Reshaping an antibody against a bacterial glyoxalase

A tryptophan on a helix is the landmark of this site on a bacterial glyoxalase, which also takes in neighbouring loops and strands. The binder is an antibody Fv. Every structure and effect described here comes from a computer prediction, not a measurement.

Target sequence: MTNRSAPPSSVIPVLRYPDIVAVAAWLKTAFGFRERLRIGGNHRIQMHASGGHLVLHQADIEPSRSVSIMIRTDRIDELFETAVSHGAVALQAPQTHMFGERQCTLQDPFGQVWNFTQTVEDVDPASWGGEAIEL

Starting antibody: VH: QVQLQESGPGLVKPSETLSLTCTVSGFSITNYQLHWVRQAPGKGLEWLGVILYEDRTNYNTPFTSRLTISVDTSKNQFSLKLSSVTAADTAVYYCARERQLIFDHWGQGTLVTVSS VL: EIVLTQSPDFQSVTPKEKVTITCRASQSLDIFLHWYQQKPDQSPKLLIKHVSSLVSGIPSRFSGSGSGTDFTLTINSLEAEDAATYYCQQMGKPPYTFGQGTKLEIK

The two are predicted to dock like this:
Amino acid sequence: MTNRSAPPSSVIPVLRYPDIVAVAAWLKTAFGFRERLRIGGNHRIQMHASGGHLVLHQADIEPSRSVSIMIRTDRIDELFETAVSHGAVALQAPQTHMFGERQCTLQDPFGQVWNFTQTVEDVDPASWGGEAIEL
Amino acid sequence: QVQLQESGPGLVKPSETLSLTCTVSGFSITNYQLHWVRQAPGKGLEWLGVILYEDRTNYNTPFTSRLTISVDTSKNQFSLKLSSVTAADTAVYYCARERQLIFDHWGQGTLVTVSS
Amino acid sequence: EIVLTQSPDFQSVTPKEKVTITCRASQSLDIFLHWYQQKPDQSPKLLIKHVSSLVSGIPSRFSGSGSGTDFTLTINSLEAEDAATYYCQQMGKPPYTFGQGTKLEIK
Repeated sequence: MTNRSAPPSSVIPVLRYPDIVAVAAWLKTAFGFRERLRIGGNHRIQMHASGGHLVLHQADIEPSRSVSIMIRTDRIDELFETAVSHGAVALQAPQTHMFGERQCTLQDPFGQVWNFTQTVEDVDPASWGGEAIEL
Repeated sequence: QVQLQESGPGLVKPSETLSLTCTVSGFSITNYQLHWVRQAPGKGLEWLGVILYEDRTNYNTPFTSRLTISVDTSKNQFSLKLSSVTAADTAVYYCARERQLIFDHWGQGTLVTVSS
Repeated sequence: EIVLTQSPDFQSVTPKEKVTITCRASQSLDIFLHWYQQKPDQSPKLLIKHVSSLVSGIPSRFSGSGSGTDFTLTINSLEAEDAATYYCQQMGKPPYTFGQGTKLEIK
């Protein structure tokens, strides 16, 4: 059974911010996300996020630095440059890792940490010390 | 408390380089984007630029050939150099911290006069 | 580059009057338009962020509105202390730009 009022993803981050209207506008400009549904005007905003979904929740608190959201992208370098040009803080510039992913870490202007990852090679976990359990 | 303070020479000769430092306290400059803005006497505010990451900068178009903005994270300092100055560069220079897509804190400003 | 044009450039006003200052952008903006107040020999002070959000500590007589290319700062009952120069600013697209300013004086 589906409910058009609810995001269909199985895991849906709920991110708390002090001004979710400004956050939604920024996420559209910097990351290319899109609004899905607004609830109570500015109480909650659902977002399409690169094929997944998240919820912005209006709250008088700042995002925790203990949590980051990892998003897959096919254009990590372009995304990184756009985001930094629009006020994101670069915590780690795009870097290709031995496990076949090119990754960067950004903090949005409102304090939330985002990781972006782009697959550049299919790498056997054993070749870099990974242990496959159930791939 | 968050504070920003501009410092540097108040008088610069034409054709020389204007050099300013912004010293910040109450926060780490690696956690925010810092901007330079100026205001000529009796005129409006003019955004000069920002340093983004790894020597990546975003300068206002008229200044791209003359402006250098740099950061010294070990000193918690943010610097501006403007080369080949003329009388048109006489202004109050401000540093400002960007947070939540606004300039939430400004320095007091420092007047730089370009004169023979 | 996004040019911001304010109107009027100057206005002499009587206390208790309603004052409206407009800011027109050369391109459509999202919500990244802000209003500052600047008094002589002071740094700019943020009044309104993101079109209409009043900054903590700013009197409720200040309000902002608008969308697209047309934005407005309103002072609903002018006080003598509101004599200053007002600037709009956009931070939607670099290079960031300010309006040319609107100077308010008290009659």

Numbering is sequential along each chain. Antibody residues are marked heavy or light, and unmarked residues belong to the target. The starting antibody is the first running best.

Problem 1. In CDR-L1, light Asp30 forms a salt bridge with Lys28, and light Ile31 rests against Val21, Ala22 and Ala25. Were the binder to carry light Asp30→Phe + light Ile31→Gln, how would it fare relative to the running best?

Solution. Likely far worse, and the changes are dropped. No reliable pose emerges. Losing a charge pair and placing an amide on a nonpolar helix face could each be costly, but this round cannot separate them.

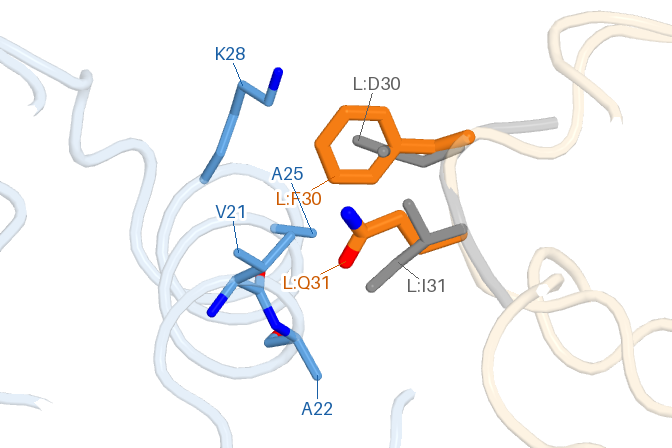
Light Asp30→Phe + light Ile31→Gln are overlaid near Val21, Ala22, Ala25 and Lys28, with old side chains gray, new ones orange and target residues blue. Dashes in these pictures mark polar contacts in a single prediction; the discussion ignores those that don't recur across predictions.

Problem 2. Heavy Gln33 in CDR-H1 hydrogen-bonds to the backbone of Val84 and Ala88 and touches Gly87. Heavy Leu101 in CDR-H3 nestles against Trp26, Pro109 and Phe110. Does heavy Gln33→Pro + heavy Leu101→Ala push predicted affinity up or down?

Solution. Far down, so the running best stays. The antibody cannot be placed with confidence. Proline lacks the bonding amide and alanine lacks leucine's reach, and either loss may matter.

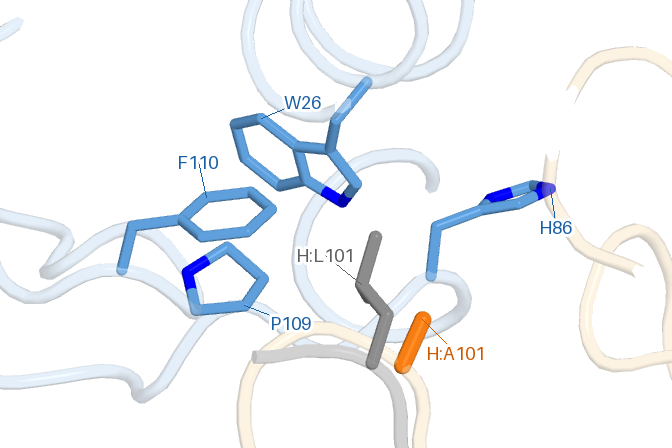
Heavy Leu101→Ala is overlaid near Trp26, Pro109 and Phe110.

Problem 3. Heavy Leu52 in CDR-H2 leans on Val84. Is the heavy Leu52→Phe variant predicted to bind less well than the running best?

Solution. No, about as well, and it is not kept. The pose shifts, bringing the ring onto Val89 and heavy Arg99 into a salt bridge with Asp60, while heavy Gln33 loses its hydrogen bonds. Gains and losses plausibly cancel.

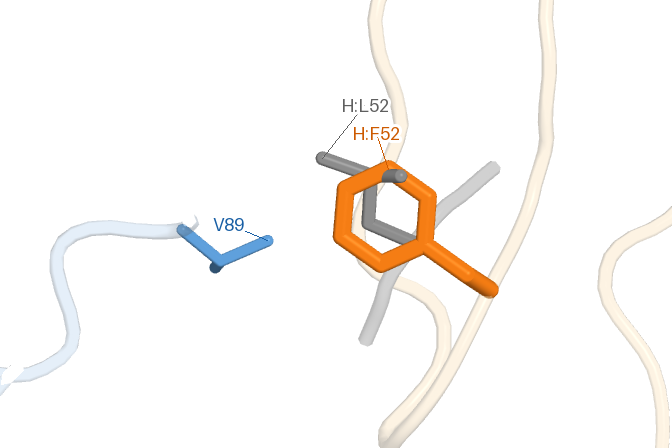
Heavy Leu52→Phe is overlaid beside Val89.

Problem 4. Heavy Gln33 still bonds to the backbone of Val84 and Ala88. Should we expect tighter or looser binding after heavy Gln33→Met?

Solution. Much looser, by prediction, and the change is discarded. No dependable pose is found. Methionine is similar in length but lacks the amide, suggesting that this version of the interface relies on polar bonds here.

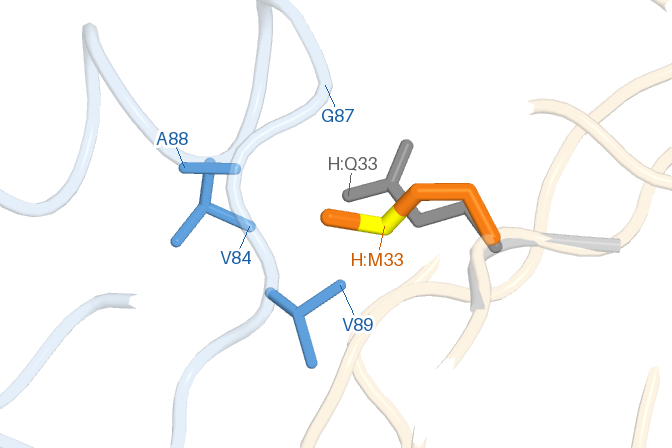
Heavy Gln33→Met is overlaid near Val84, Gly87, Ala88 and Val89.

Problem 5. Heavy Gln100 in CDR-H3 shares a backbone-to-backbone hydrogen bond with Pro109 and touches Phe110, while heavy Leu101 contacts both of these and Trp26. Does heavy Gln100→Asn + heavy Leu101→Ala help or hurt predicted binding?

Solution. It hurts greatly, and neither change is retained. The pose is too uncertain to read. Shortening two adjacent side chains may leave the loop with too little hold around Phe110.

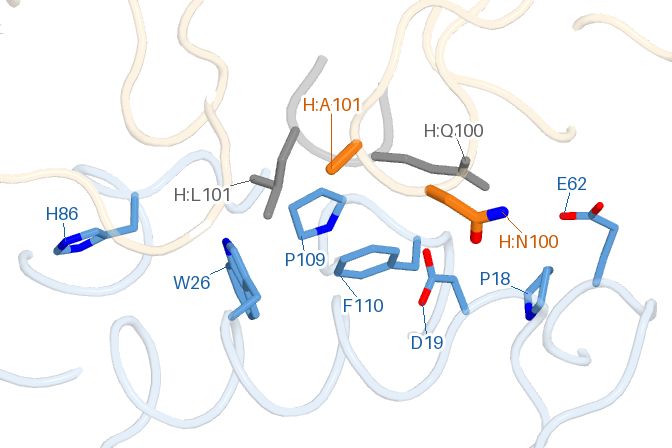
Heavy Gln100→Asn + heavy Leu101→Ala appear with Pro18, Trp26, Pro109 and Phe110.

Problem 6. Heavy Gln33 and heavy Leu101 have their original contacts, heavy Arg56 in CDR-H2 pairs with Glu81, and light Ser53 in CDR-L2 grazes Asp19. How does heavy Gln33→Asn + heavy Arg56→Lys + heavy Leu101→Ala + light Ser53→Lys alter modelled affinity?

Solution. It probably leaves it unchanged, and the running best stands. In a different pose, heavy Asn33 hydrogen-bonds to Arg65 and Gln107, and heavy Lys56 lies along Leu91 and bonds to its backbone. Heavy Ala101 touches Pro109, and light Lys53 finds no lasting partner. The new bonds may offset the missing leucine.

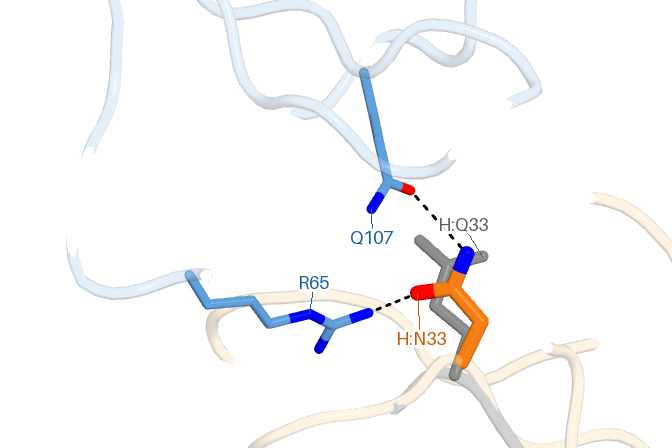
Heavy Gln33→Asn is overlaid near Arg65 and Gln107.

Problem 7. Heavy Gln33 reaches the stretch from Val84 to Ala88. With heavy Gln33→Asn alone, how would the binder compare with the running best?

Solution. Likely better, and it becomes the running best. The pose shifts, and the shorter amide bonds to the backbone of Pro109. Heavy Leu52 moves from Val84 to Val89, and heavy Tyr53 trades Ala90 and Ala93 for Gln107 and Phe110. The gain may come from this reseating as a whole.

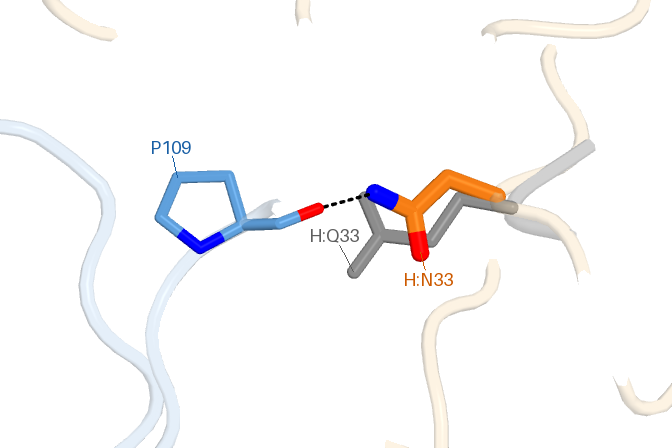
Heavy Gln33→Asn is overlaid beside Pro109.

Problem 8. Heavy Arg56 now lies across Val89 and Leu91 and bonds to the Ala90 backbone. Heavy Gln100 touches Pro18, Asp19 and Phe110 and bonds to the Asp19 backbone. In your opinion, does heavy Arg56→Lys + heavy Gln100→Ala move computed affinity up or down?

Solution. Up, and both changes are carried forward. Heavy Lys56 keeps Val89, heavy Ala100 keeps Phe110, and heavy Glu54 picks up Leu91. With hydrogen bonds lost, the contacts do not readily explain the gain.

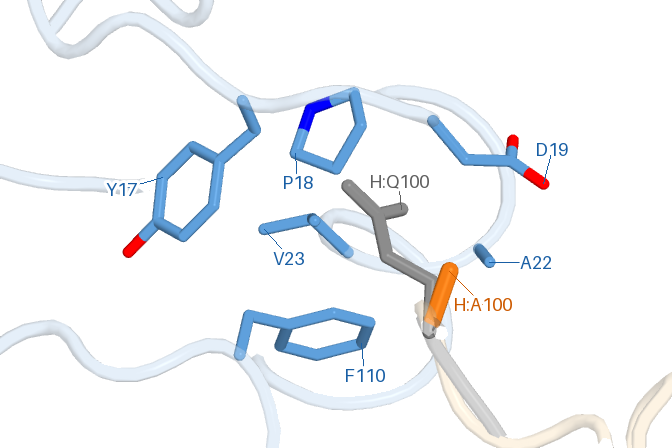
Heavy Gln100→Ala appears with Pro18, Asp19 and Phe110.

Problem 9. Heavy Leu101 continues to meet Trp26, Pro109 and Phe110. Is the heavy Leu101→Ala variant expected to bind less well than the running best?

Solution. Yes, far less well in the prediction, so leucine stays. No trustworthy pose results. This isolated change suggests that the present design depends on leucine's nonpolar bulk against the aromatic patch, although round 6 shows that other surroundings can tolerate alanine.

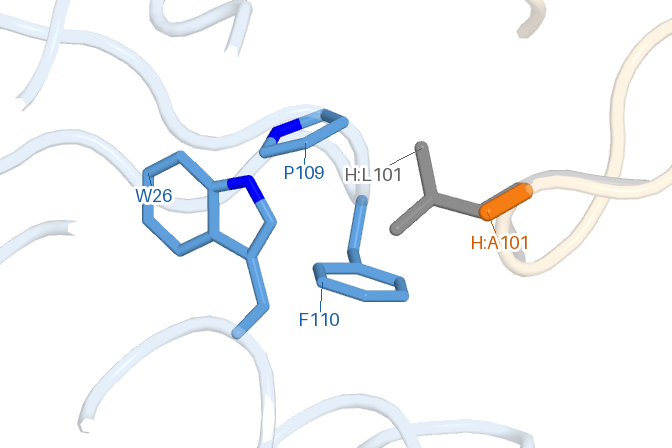
Heavy Leu101→Ala is overlaid beside Trp26, Pro109 and Phe110.

Problem 10. In CDR-L3, light Gly92 only brushes His86, and light Pro94 sits against His86 and Gly87. Is modelled binding tighter or looser after light Gly92→Phe + light Pro94→Leu?

Solution. Tighter, and both join the running best. Light Phe92 covers Thr29 and His86 and bonds to His86 through its own backbone, while light Leu94 makes a backbone-to-backbone bond with Ser85. Together these seem to outweigh lost heavy-chain contacts with Glu62, Arg65 and Pro109.

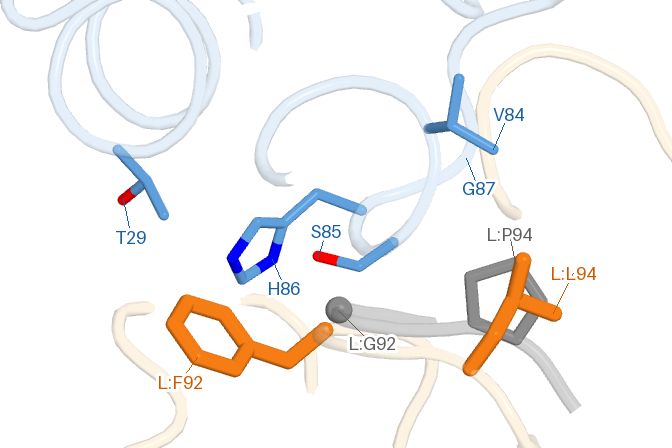
Light Gly92→Phe + light Pro94→Leu appear with Thr29, Ser85, His86 and Gly87.

Problem 11. Heavy Leu52 rests on Val89. Does heavy Leu52→Gly help or hurt predicted binding?

Solution. It helps, and is kept. Glycine has no steady contact itself, but heavy Thr30 and heavy Asn31 gain hydrogen bonds to Arg65, and heavy Lys56 settles against Val89. Since phenylalanine is tolerated in round 3, bulk is not simply forbidden, yet removing it may let the neighbouring loops fit more closely.

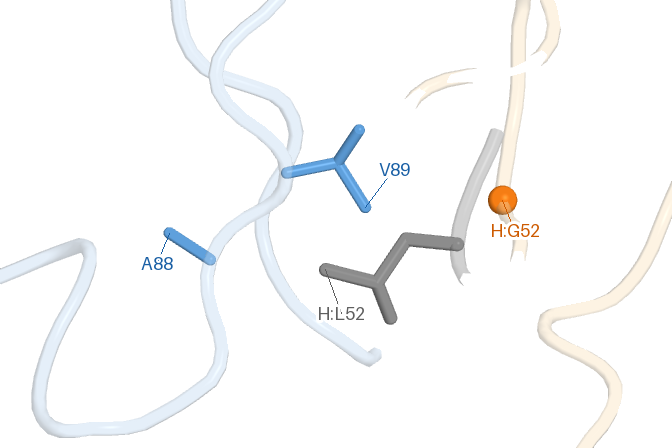
Heavy Leu52→Gly appears beside Ala88 and Val89.

Problem 12. Light Leu94 touches Ser85 and Gly87, besides its backbone bond to Ser85. What does light Leu94→Trp do to computed affinity?

Solution. It probably lowers it sharply, so leucine remains. Tryptophan preserves the backbone bond and the Gly87 contact, but both it and light Lys93 lack the earlier packing against Ser85, and heavy Tyr53 leaves Leu91. The large ring may disturb the fit, despite a new salt bridge from light Lys49 to Asp19.

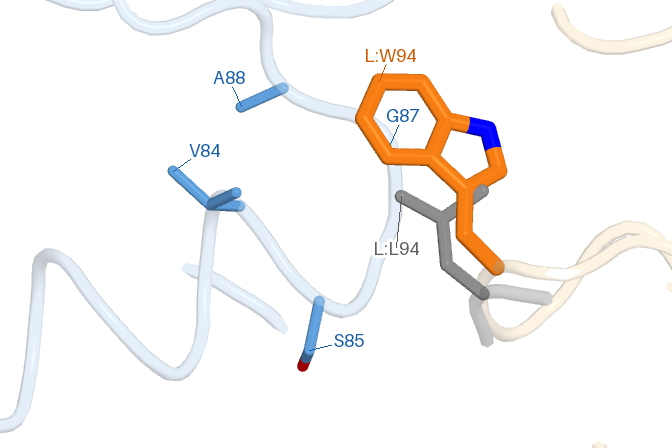
Light Leu94→Trp appears with Val84, Ser85, Gly87 and Ala88.

Problem 13. Light Ser53 now has no consistent contact with the target. Were the binder to carry light Ser53→Lys, how would it fare?

Solution. Likely on par with the running best, which stays. Lysine also finds no steady partner, so its charge apparently adds little at this edge of the interface.

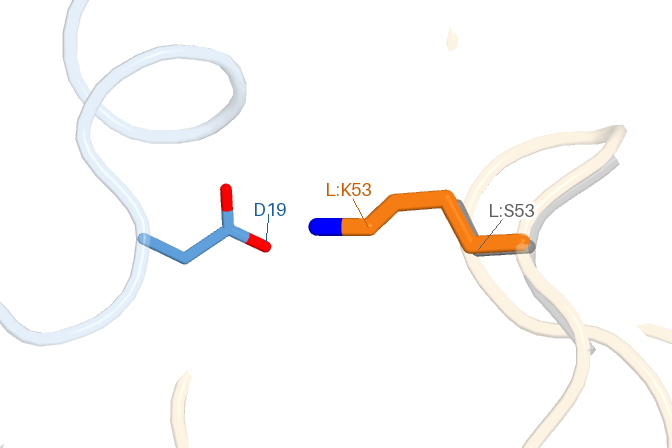
Light Ser53→Lys appears with Asp19.

Problem 14. The backbone of heavy Thr30 in CDR-H1 bonds to Arg65. Heavy Asn33 just skims Val89, heavy Glu98 in CDR-H3 scarcely reaches Pro109, and heavy Leu101 meets Trp26, Pro109 and Phe110. Does heavy Thr30→Ser + heavy Asn33→Met + heavy Glu98→Gln + heavy Leu101→Ala send predicted affinity up or down?

Solution. Up, and all are adopted. Heavy Ser30 keeps the Arg65 bond, heavy Met33 spreads over Val89, Gln107 and Pro109, and heavy Gln98 bonds to the Pro109 backbone. Heavy Ala101 touches Pro109 and Phe110 and adds a backbone-to-backbone bond with Pro109. Heavy Tyr53 gains bonds to Gln107 and Gly111.

Heavy Met33 and heavy Ala101 each fare badly as single changes in earlier designs. Here, new bonds around Pro109 may make up for the lost Trp26 contact, but no one change can take the credit.

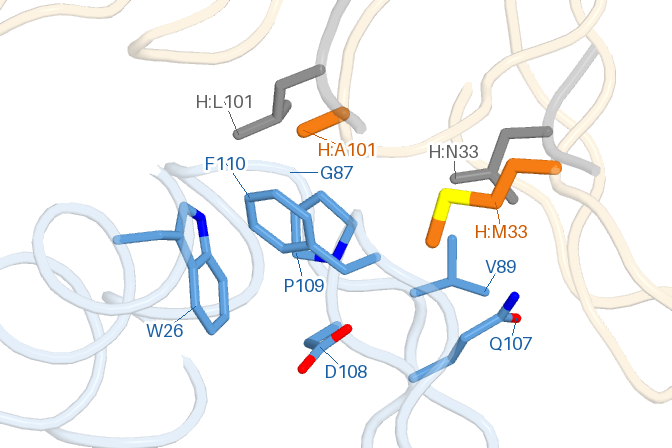
Heavy Asn33→Met + heavy Leu101→Ala appear with Trp26, Val89, Gln107, Pro109 and Phe110.

Problem 15. Heavy Thr57 in CDR-H2 grazes Val89, and heavy Ala100 touches Pro18. Light Phe32 in CDR-L1 lies against Ala25 and Trp26, while light Leu94 bonds to Ser85 and touches Gly87. Is heavy Thr57→Leu + heavy Ala100→Leu + light Phe32→Val + light Leu94→Thr predicted to bind less well than the running best?

Solution. Yes, far less well, and the changes are set aside. No convincing pose is available to inspect. Losing the aromatic contact with Trp26 or crowding Pro18 could contribute, but the cause is unresolved.

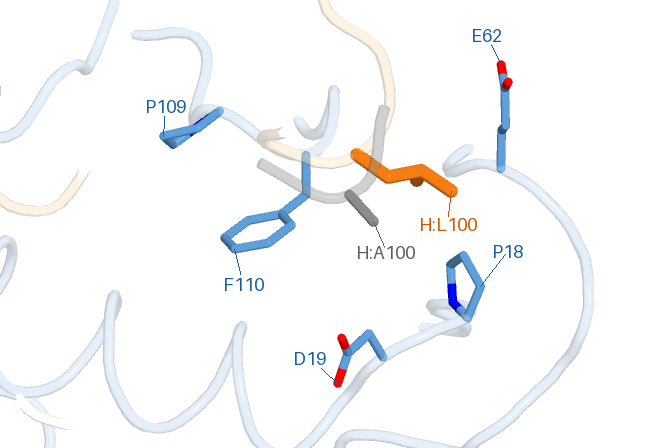
Heavy Ala100→Leu appears with Pro18, Asp19, Glu62, Pro109 and Phe110.

The overall best is the design from round 14, which has a confidently modelled interface and is predicted to bind far better than the start. Its heavy chain carries Thr30→Ser + Gln33→Met + Leu52→Gly + Arg56→Lys + Glu98→Gln + Gln100→Ala + Leu101→Ala, and its light chain Gly92→Phe + Pro94→Leu.

Final antibody: VH: QVQLQESGPGLVKPSETLSLTCTVSGFSISNYMLHWVRQAPGKGLEWLGVIGYEDKTNYNTPFTSRLTISVDTSKNQFSLKLSSVTAADTAVYYCARQRAAIFDHWGQGTLVTVSS VL: EIVLTQSPDFQSVTPKEKVTITCRASQSLDIFLHWYQQKPDQSPKLLIKHVSSLVSGIPSRFSGSGSGTDFTLTINSLEAEDAATYYCQQMFKLPYTFGQGTKLEIK

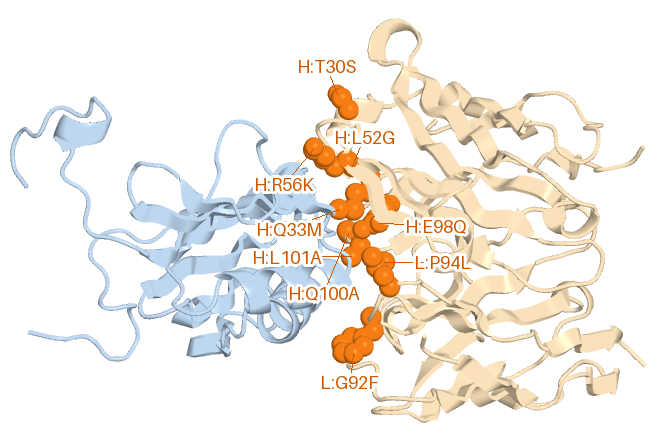
The final complex shows the target in pale blue and the binder in pale orange, with side chains that differ from the start as orange spheres.

The predictions favor a binder that combines nonpolar packing with hydrogen bonds to the target's backbone. Around Pro109, that means an amide at heavy 98, methionine at heavy 33 and small side chains at heavy 100 and 101, taken as a set. Glycine suits heavy 52, beside the aromatic heavy Tyr53, which spans Arg65, Leu91, Gln107, Gly111 and Val113. Heavy Arg99 supplies a positive charge for Asp60 and Glu62. Along the helices, the favored side chains are nonpolar: light Ile31 and light Phe32 near Ala25, light Phe92 on Thr29 and His86, and light Leu94 by Gly87.

The predictions argue against tryptophan at light 94, against swapping light Asp30 and light Ile31 together for phenylalanine and glutamine, and against introducing heavy Met33 or heavy Ala101 without accompanying changes.